Engineer: A cysteine with a proline beside it sits in a loop at an otherwise largely helical site on our target, the sulfurtransferase TusA from Hyphomicrobiales. The binder is a nanobody.

The target sequence is: MSSHRLDLSGLKCPLPVLRTRKALKSMQPGDSIEVVCTDPLAAIDLPHLIGETGDRIEVVKRDMGGIIFLIEKLG

The starting nanobody is: QWQLVESGGGLVQAGGSLRLSCTASGFSISPDLMGWYRQTAGNEREWVAWILLTGSPRYADSVKGRFTISRDNAKNTVYLQMNSLKPEDTAVYYCAAGALDLDELSWGQGTPVTVSS

A model of the two together, with the target as the first chain:
């Protein structure tokens, strides 16, 4: 079980989706990744992507400057 | 890098329809993501829609219910069906393609769309 971090601050649609997909492909079930985003569209796109992959996603922090997700790979 | 060739732009009356297409070539792998963006003079390029290799699409709120993105993976071609067009849809439309192994998007030359009232 490994913990990863991906800082996507400043990146705009669709780059957060592409980078998150890339990171997930190298992860194993039980691994987690903290993803930091500043693009408001990522708040919609990342939950959509993770719903397609069947993994777990939750919001760890949200404020005026951005949003932090925690994604756990399940399968 | 893909070379992106766009087509289907033009002049259309409000309420009408257009279908844009864009073919990616010059690279041996299929794009993981293809999408459409648009730009009016003096403004930043605006995201319109993207679609993943899996066929999973996403749309900007301003075009939901009117535009449909689709792709033909055998041809590395993305389509944008634009229905119920409004004058505010007038812009230059750009095709984009990306891959997981690449840090940047590839862009088309743009195809102008004008919606007259």
């Amino acid at each position: 079980m490994s913990s990863h971090r991906l800082d996507l601050s400043g990146l705009k649609c669709p780059l957060p989706v592409l980078r998150t997909r890339k990171a997930l492909k190298s992860m194993q079930p039980g691994d987690s990744i903290e993803v930091v985003c500043t693009d408001p569209l990522a708040a919609i796109d990342l939950p959509h992507l993770i719903g397609e992959t069947g993994d777990r996603i939750e919001v760890v922090k949200r404020d005026m400057g951005g949003i932090i997700f925690l994604i756990e790979k399940l399968g | 890098q893909w070379q992106l060739v766009e087509s289907g732009g033009g002049l259309v009356q409000a309420g009408g329809s257009l279908r844009l297409s864009c073919t990616a070539s010059g690279f041996s792998i299929s794009p993981d993501l293809m999408g459409w963006y648009r730009q009016t003079a003096g403004n930043e390029r605006e995201w319109v829609a993207w679609i993943l290799l899996t066929g999973s699409p996403r749309y900007a709120d301003s075009v939901k219910g009117r535009f449909t993105i689709s792709r033909d993976n055998a041809k590395n071609t993305v389509y944008l069906q634009m229905n119920s067009l409004k004058p505010e849809d007038t812009a230059v439309y750009y095709c984009a393609a990306g891959a997981l192994d690449l840090d940047e998007l590839s862009w088309g030359q743009g195809t102008p769309v004008t919606v007259s009232s």

How do they meet?

Analyst: Every structure and binding effect we discuss is computed, not measured. Numbering runs sequentially along each chain, with no antibody scheme. The nanobody's framework residues Tyr37 and Trp47 meet that cysteine, target Cys13, while its Leu33, Trp50 and Leu105 gather around target Pro14. CDR2 reaches a helical stretch of the target bearing Asp45, His48 and Glu52. CDR1 and CDR3 face a basic stretch bearing Arg19, Arg21, Lys22 and Lys25.

Engineer: What does phenylalanine in place of Trp50, in CDR2, do?

Analyst: It gives a predicted loss. Tryptophan lies against target Pro14, Val17 and Asp45, whereas the variant cannot be placed reliably. Phenylalanine is smaller and lacks the ring NH, so it may be a poorer match for this partly polar surface.

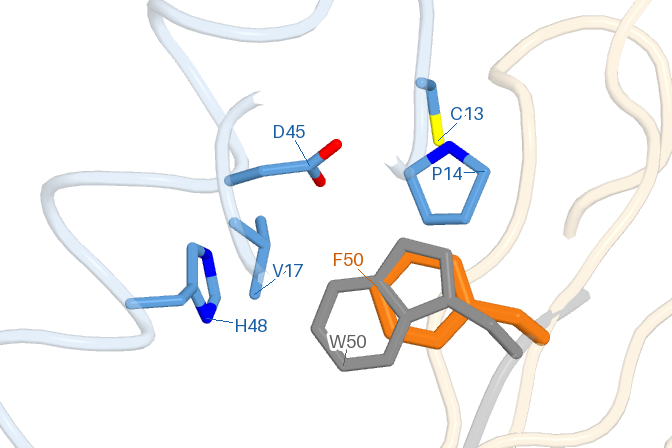
Phenylalanine (orange) in place of Trp50 (gray), with target residues including Pro14, Val17 and Asp45 in blue. The close-ups each come from a single predicted structure, whose polar contacts are dashed; a bond that most other predictions lack is treated as absent in the text.

Engineer: And tyrosine in place of Arg58, also in CDR2?

Analyst: That design ranks lower than the parent sequence. Arginine rests against target Ile44 and His48 and forms a salt bridge with Asp45. The variant's pose is uncertain, but tyrosine cannot supply the positive charge, which is a likely cost.

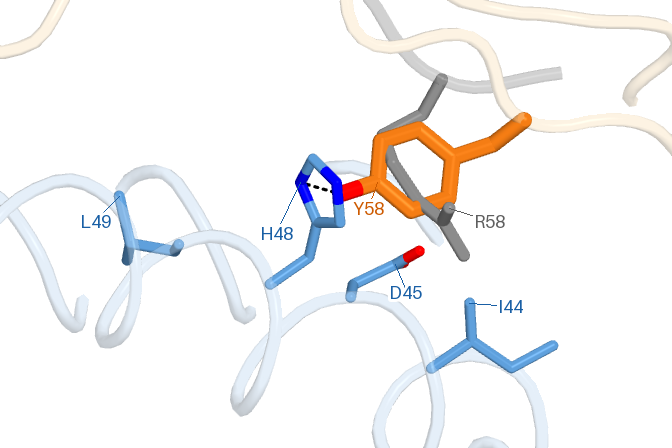
Tyrosine in place of Arg58, with target Ile44, Asp45, His48 and Leu49.

Engineer: How about aspartate in place of Ser56, in the same loop?

Analyst: Predicted affinity is lower. Serine hydrogen-bonds to target His48 and touches Glu52. No dependable pose emerges for aspartate, though a negative charge so near that glutamate would plausibly be repelled.

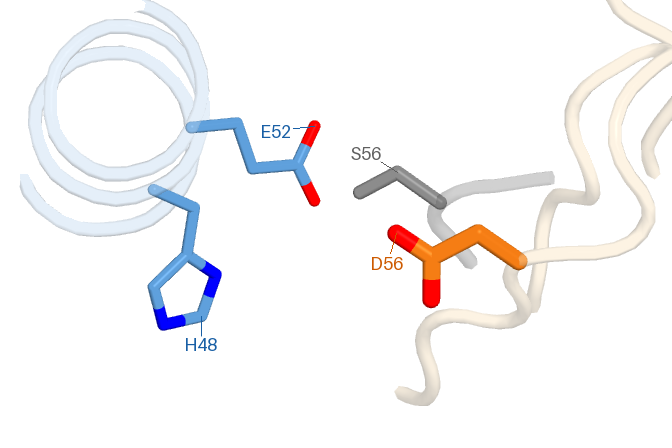
Aspartate in place of Ser56, with target His48 and Glu52.

Engineer: What happens with serine in place of Trp50?

Analyst: The predicted effect is negative, and the binding geometry is unsettled. Serine is probably too short to cover target Pro14, Val17 and Asp45 as the indole ring does, so polarity alone seems insufficient here.

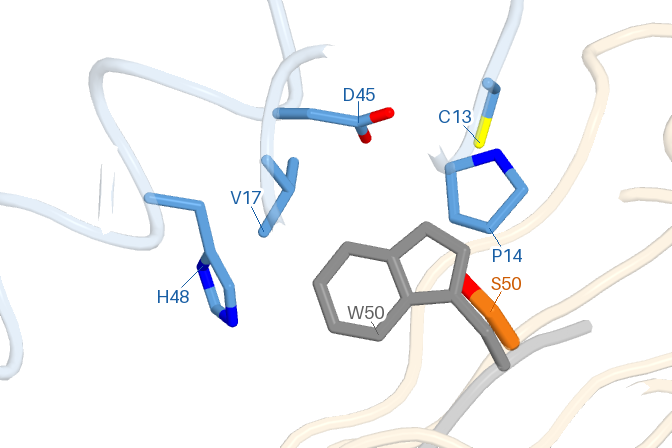
Serine in place of Trp50, with target Pro14, Val17 and Asp45.

Engineer: And tyrosine in place of Trp50?

Analyst: It ranks about level with the parent sequence, which keeps tryptophan. Considered alongside phenylalanine and serine, this suggests a preference for a large aromatic ring carrying a polar group. That is tentative, because tyrosine has no reliable pose to show whether it preserves tryptophan's contacts.

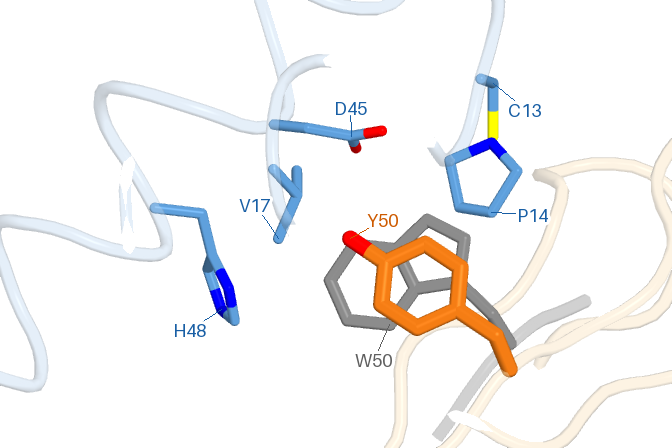
Tyrosine in place of Trp50, with target Pro14, Val17 and Asp45.

Engineer: What about tyrosine in place of Leu52, in CDR2?

Analyst: That is a predicted loss. Leucine leans against target Arg21, and the variant's placement is unclear. A larger, more rigid side chain may be hard to accommodate there.

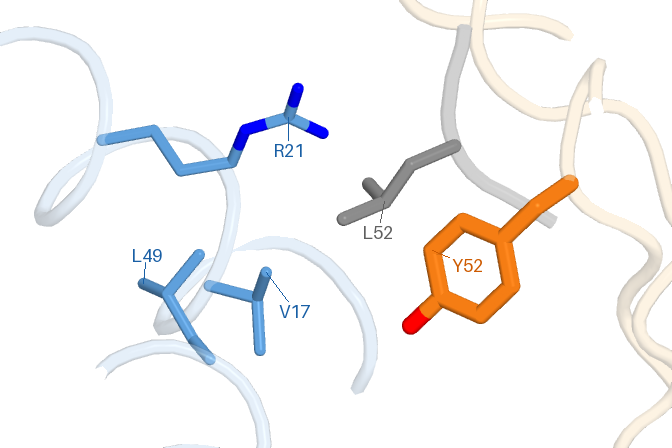
Tyrosine in place of Leu52, with target Val17, Arg21 and Leu49.

Engineer: In CDR3, how does tyrosine in place of Leu105 fare?

Analyst: It ranks lower, so the starting sequence remains the parent. Leucine makes a nonpolar contact with target Pro14. Without a trustworthy pose for tyrosine, either its bulk or its hydroxyl could be responsible.

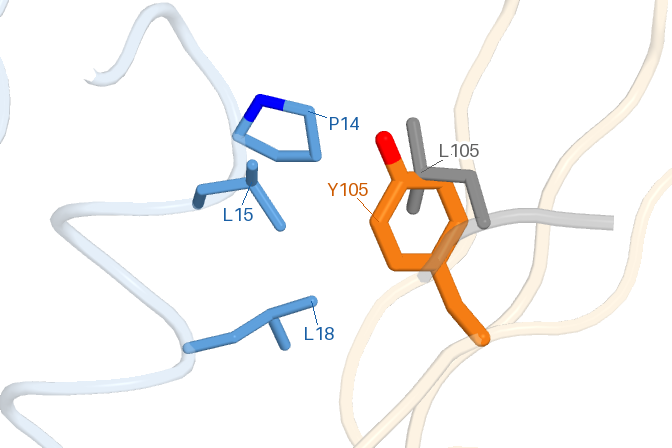
Tyrosine in place of Leu105, with target Pro14, Leu15 and Leu18.

Engineer: What comes of aspartate in place of Leu53, in CDR2?

Analyst: It brings a predicted gain, and this design becomes the parent sequence. Leucine had no consistent contact with the target, while aspartate forms a salt bridge with target Arg21. Nanobody Asp32 loses its own bridge to that arginine, so the benefit may come from a better-placed charge partner.

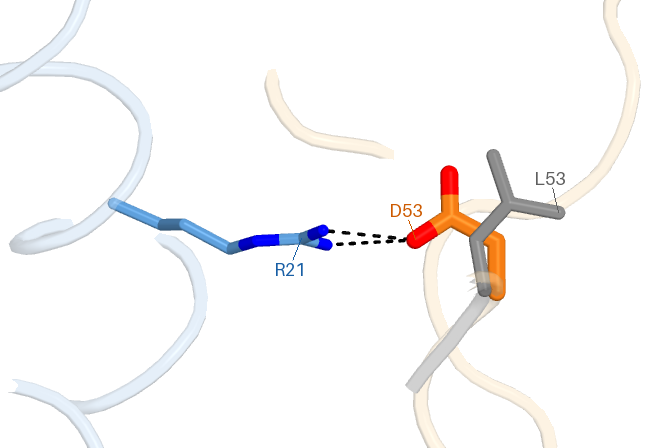
Aspartate in place of Leu53, with target Arg21.

Engineer: With Asp53 carried forward, what about threonine in place of Ser28, in CDR1?

Analyst: Predicted affinity is essentially unchanged, and serine stays. Neither residue keeps in contact with the target, which fits a neutral result. Elsewhere, nanobody Arg58 picks up contact with target Ile44, without evident benefit.

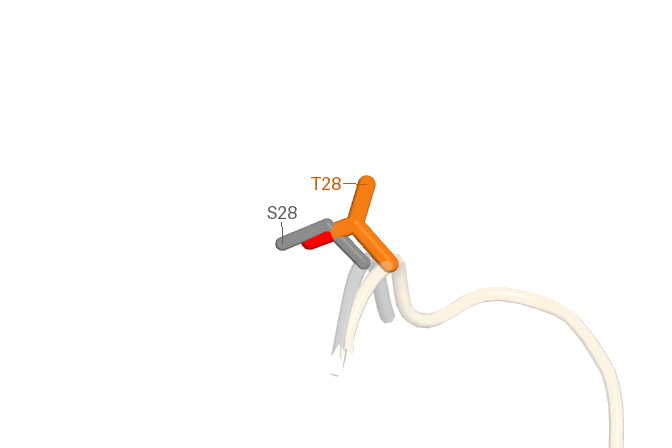
Threonine in place of Ser28, with no target residue near enough to be drawn.

Engineer: And phenylalanine in place of Leu105?

Analyst: The predicted effect is negative. In this parent sequence, leucine nestles against target Pro14 and Leu15, while the variant has no well-defined pose. Since both phenylalanine and tyrosine rank lower, the ring's size or shape is a likelier problem than the hydroxyl.

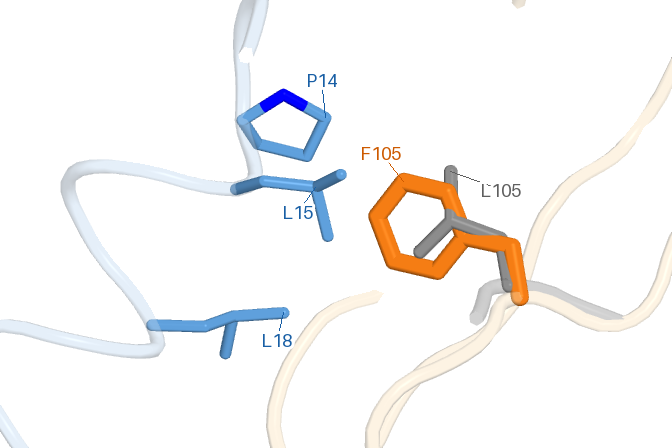
Phenylalanine in place of Leu105, with target Pro14, Leu15 and Leu18.

Engineer: How does lysine in place of Gly98, in CDR3, compare?

Analyst: It gives a large predicted loss. Glycine only grazes target Leu18, and the lysine design cannot be positioned with confidence. A long, positive side chain may crowd this nonpolar patch near target Arg19, or the loop may need glycine's backbone freedom.

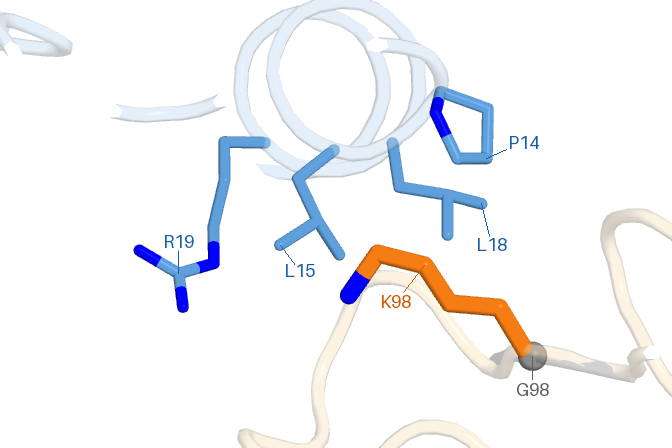
Lysine in place of Gly98, laid onto the parent sequence's pose, with target Pro14, Leu15, Leu18 and Arg19.

Engineer: What about tryptophan in place of Asp101, further along CDR3?

Analyst: The ranking hardly moves, and aspartate is retained. Its salt bridge with target Lys22 gives way to a glancing contact from tryptophan. That bridge may contribute little, as is common for charge pairs exposed to water.

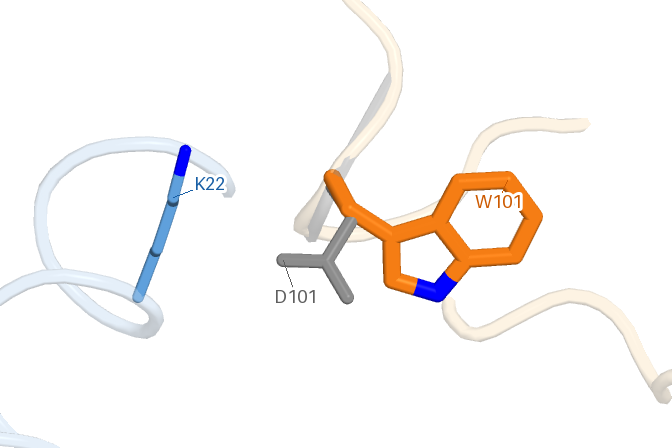
Tryptophan in place of Asp101, with target Lys22.

Engineer: Next door, what does phenylalanine in place of Leu100 do?

Analyst: Predicted affinity is lower. Leucine lies among target Leu18, Arg21, Lys22 and Lys25. The variant's geometry is uncertain, but a rigid ring may fit these side chains less well, and it brings no complementary charge.

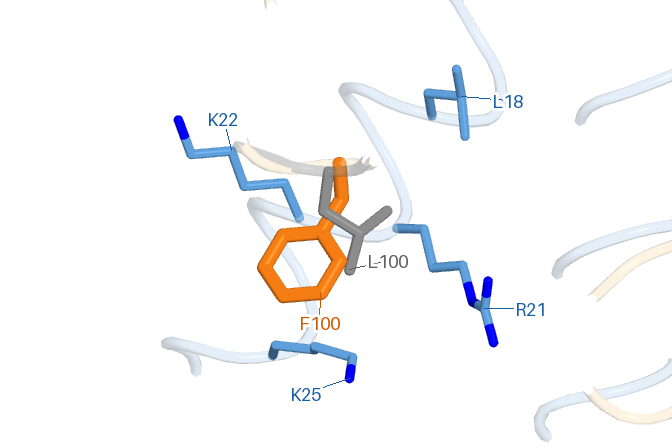
Phenylalanine in place of Leu100, with target Leu18, Arg21, Lys22 and Lys25.

Engineer: And glutamate in place of Leu100?

Analyst: This design ranks higher, so Glu100 joins Asp53 in the parent sequence. Glutamate keeps the packing against target Leu18, Arg21 and Lys22 and adds salt bridges to Arg21 and Lys25. Its methylene groups seem to do part of leucine's job while its carboxylate answers the surrounding positive charge. Nanobody Asp32 also regains its bridge to target Arg21, and nanobody Arg58 touches target Ile44, while nanobody Leu52 loses contact with Arg21.

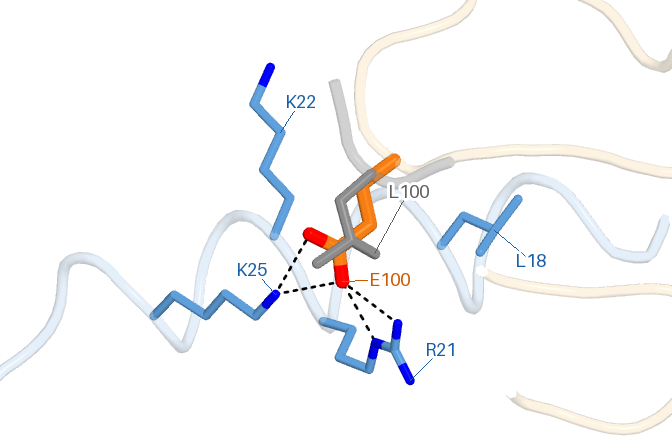
Glutamate in place of Leu100, with target Leu18, Arg21, Lys22 and Lys25.

Engineer: What follows from serine in place of Asp32, in CDR1?

Analyst: A predicted loss follows. Aspartate pairs with target Arg21, whereas serine makes no lasting contact. Nanobody Glu100 also trades packing on target Leu18 for Lys25, and nanobody Asp101 loses its bridge to target Lys22. Asp32 therefore appears useful even with other acids around the arginine, perhaps partly by steadying nearby contacts.

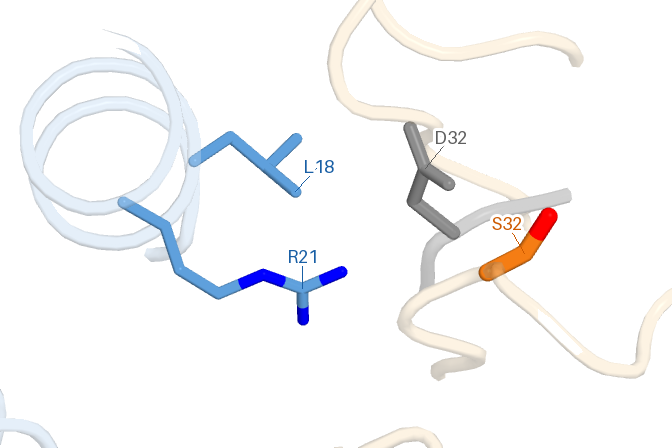
Serine in place of Asp32, with target Leu18 and Arg21.

Engineer: How about arginine in place of Glu100?

Analyst: It ranks lower, and glutamate stays. Arginine lies against target Arg21, Lys22 and Lys25, but puts positive charge beside Arg21 and Lys25, where glutamate formed salt bridges. Repulsion is the natural inference. The bridges from nanobody Asp32 and Asp101 also disappear, as does Arg58's contact with target Ile44, although nanobody Leu52 returns to target Arg21.

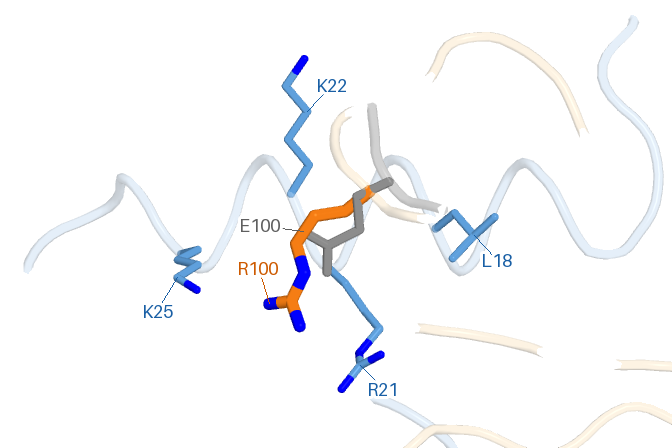
Arginine in place of Glu100, with target Leu18, Arg21, Lys22 and Lys25.

Engineer: Back in CDR2, what does leucine in place of Ser56 do?

Analyst: It gives a large predicted gain and is carried into the parent sequence. Serine was hydrogen-bonding to target His48 and Glu52, and leucine packs against both instead. Nanobody Trp50 gains a hydrogen bond to target Asp45 and contact with His48, while nanobody Thr54 now hydrogen-bonds to target Glu52. Leucine probably buries more surface while its neighbours satisfy the polar groups, which shows how giving up hydrogen bonds at one position can pay.

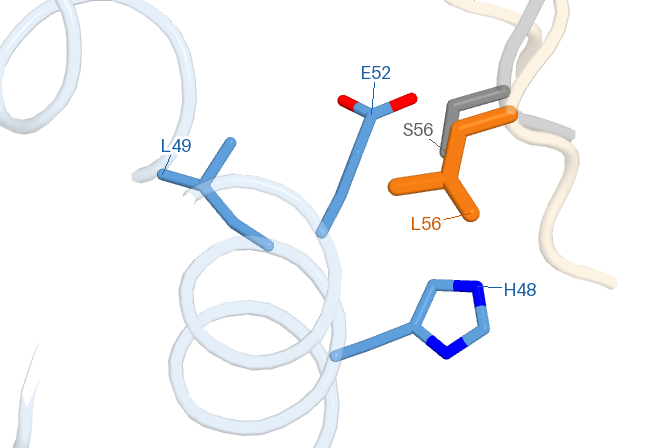
Leucine in place of Ser56, with target His48, Leu49 and Glu52.

Engineer: On this parent sequence, what about tyrosine in place of Leu52?

Analyst: Predicted affinity is far lower, so leucine remains. Either residue touches target Val17, and that contact does not explain the difference. However, nanobody Trp50 loses target Val17 and its hydrogen bond to Asp45, and it takes up contact with target Cys13, which nanobody Trp47 loses. The mutation may therefore act by displacing its neighbours, consistent with the earlier predicted loss for tyrosine here.

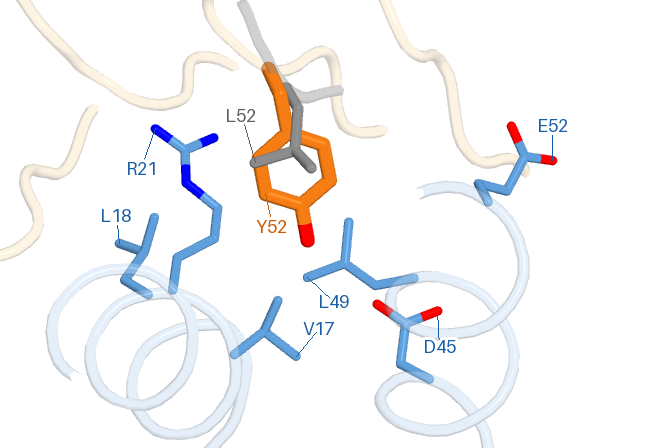
Tyrosine in place of Leu52, with target residues including Val17, Arg21 and Asp45.

Engineer: Which design ranks highest overall?

Analyst: The one combining aspartate in place of Leu53, leucine in place of Ser56 and glutamate in place of Leu100. It ranks far higher than the start, and its interface is predicted with confidence.

Its sequence is: QWQLVESGGGLVQAGGSLRLSCTASGFSISPDLMGWYRQTAGNEREWVAWILDTGLPRYADSVKGRFTISRDNAKNTVYLQMNSLKPEDTAVYYCAAGAEDLDELSWGQGTPVTVSS

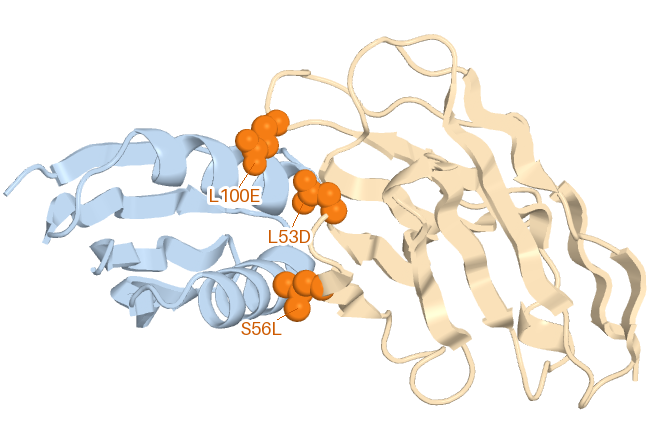
The whole final complex, with the target in pale blue, the nanobody in pale orange and the side chains that differ from the start as orange spheres.

Engineer: So what does this target want from a binder?

Analyst: The predictions favor acidic side chains facing its basic helix. Nanobody Asp32, Asp53 and Glu100 converge on target Arg21, with Glu100 also reaching Lys25. Nanobody Asp103 pairs with target Arg19, though no mutation tests it, and the charge on nanobody Asp101 appears dispensable.

Along the target's Asp45, His48 and Glu52, they favor packing supported by polar partners: leucine at nanobody position 56, arginine at 58 and a large aromatic with a polar group at 50, where tryptophan is kept and tyrosine ranks similarly. Around target Pro14, Leu15 and Val17, they favor leucine at nanobody positions 52 and 105. The nanobody's Leu33, Tyr37 and Trp47 complete the modelled contact with the cysteine loop, but are never varied.

The predictions argue against tyrosine at nanobody positions 52 and 58, aromatic rings at 105, phenylalanine or serine at 50, and phenylalanine at 100. They also disfavor removing the acid at 32 or bringing like charges together, as with aspartate at 56 or arginine at 100. At position 98, they strongly favor glycine over lysine.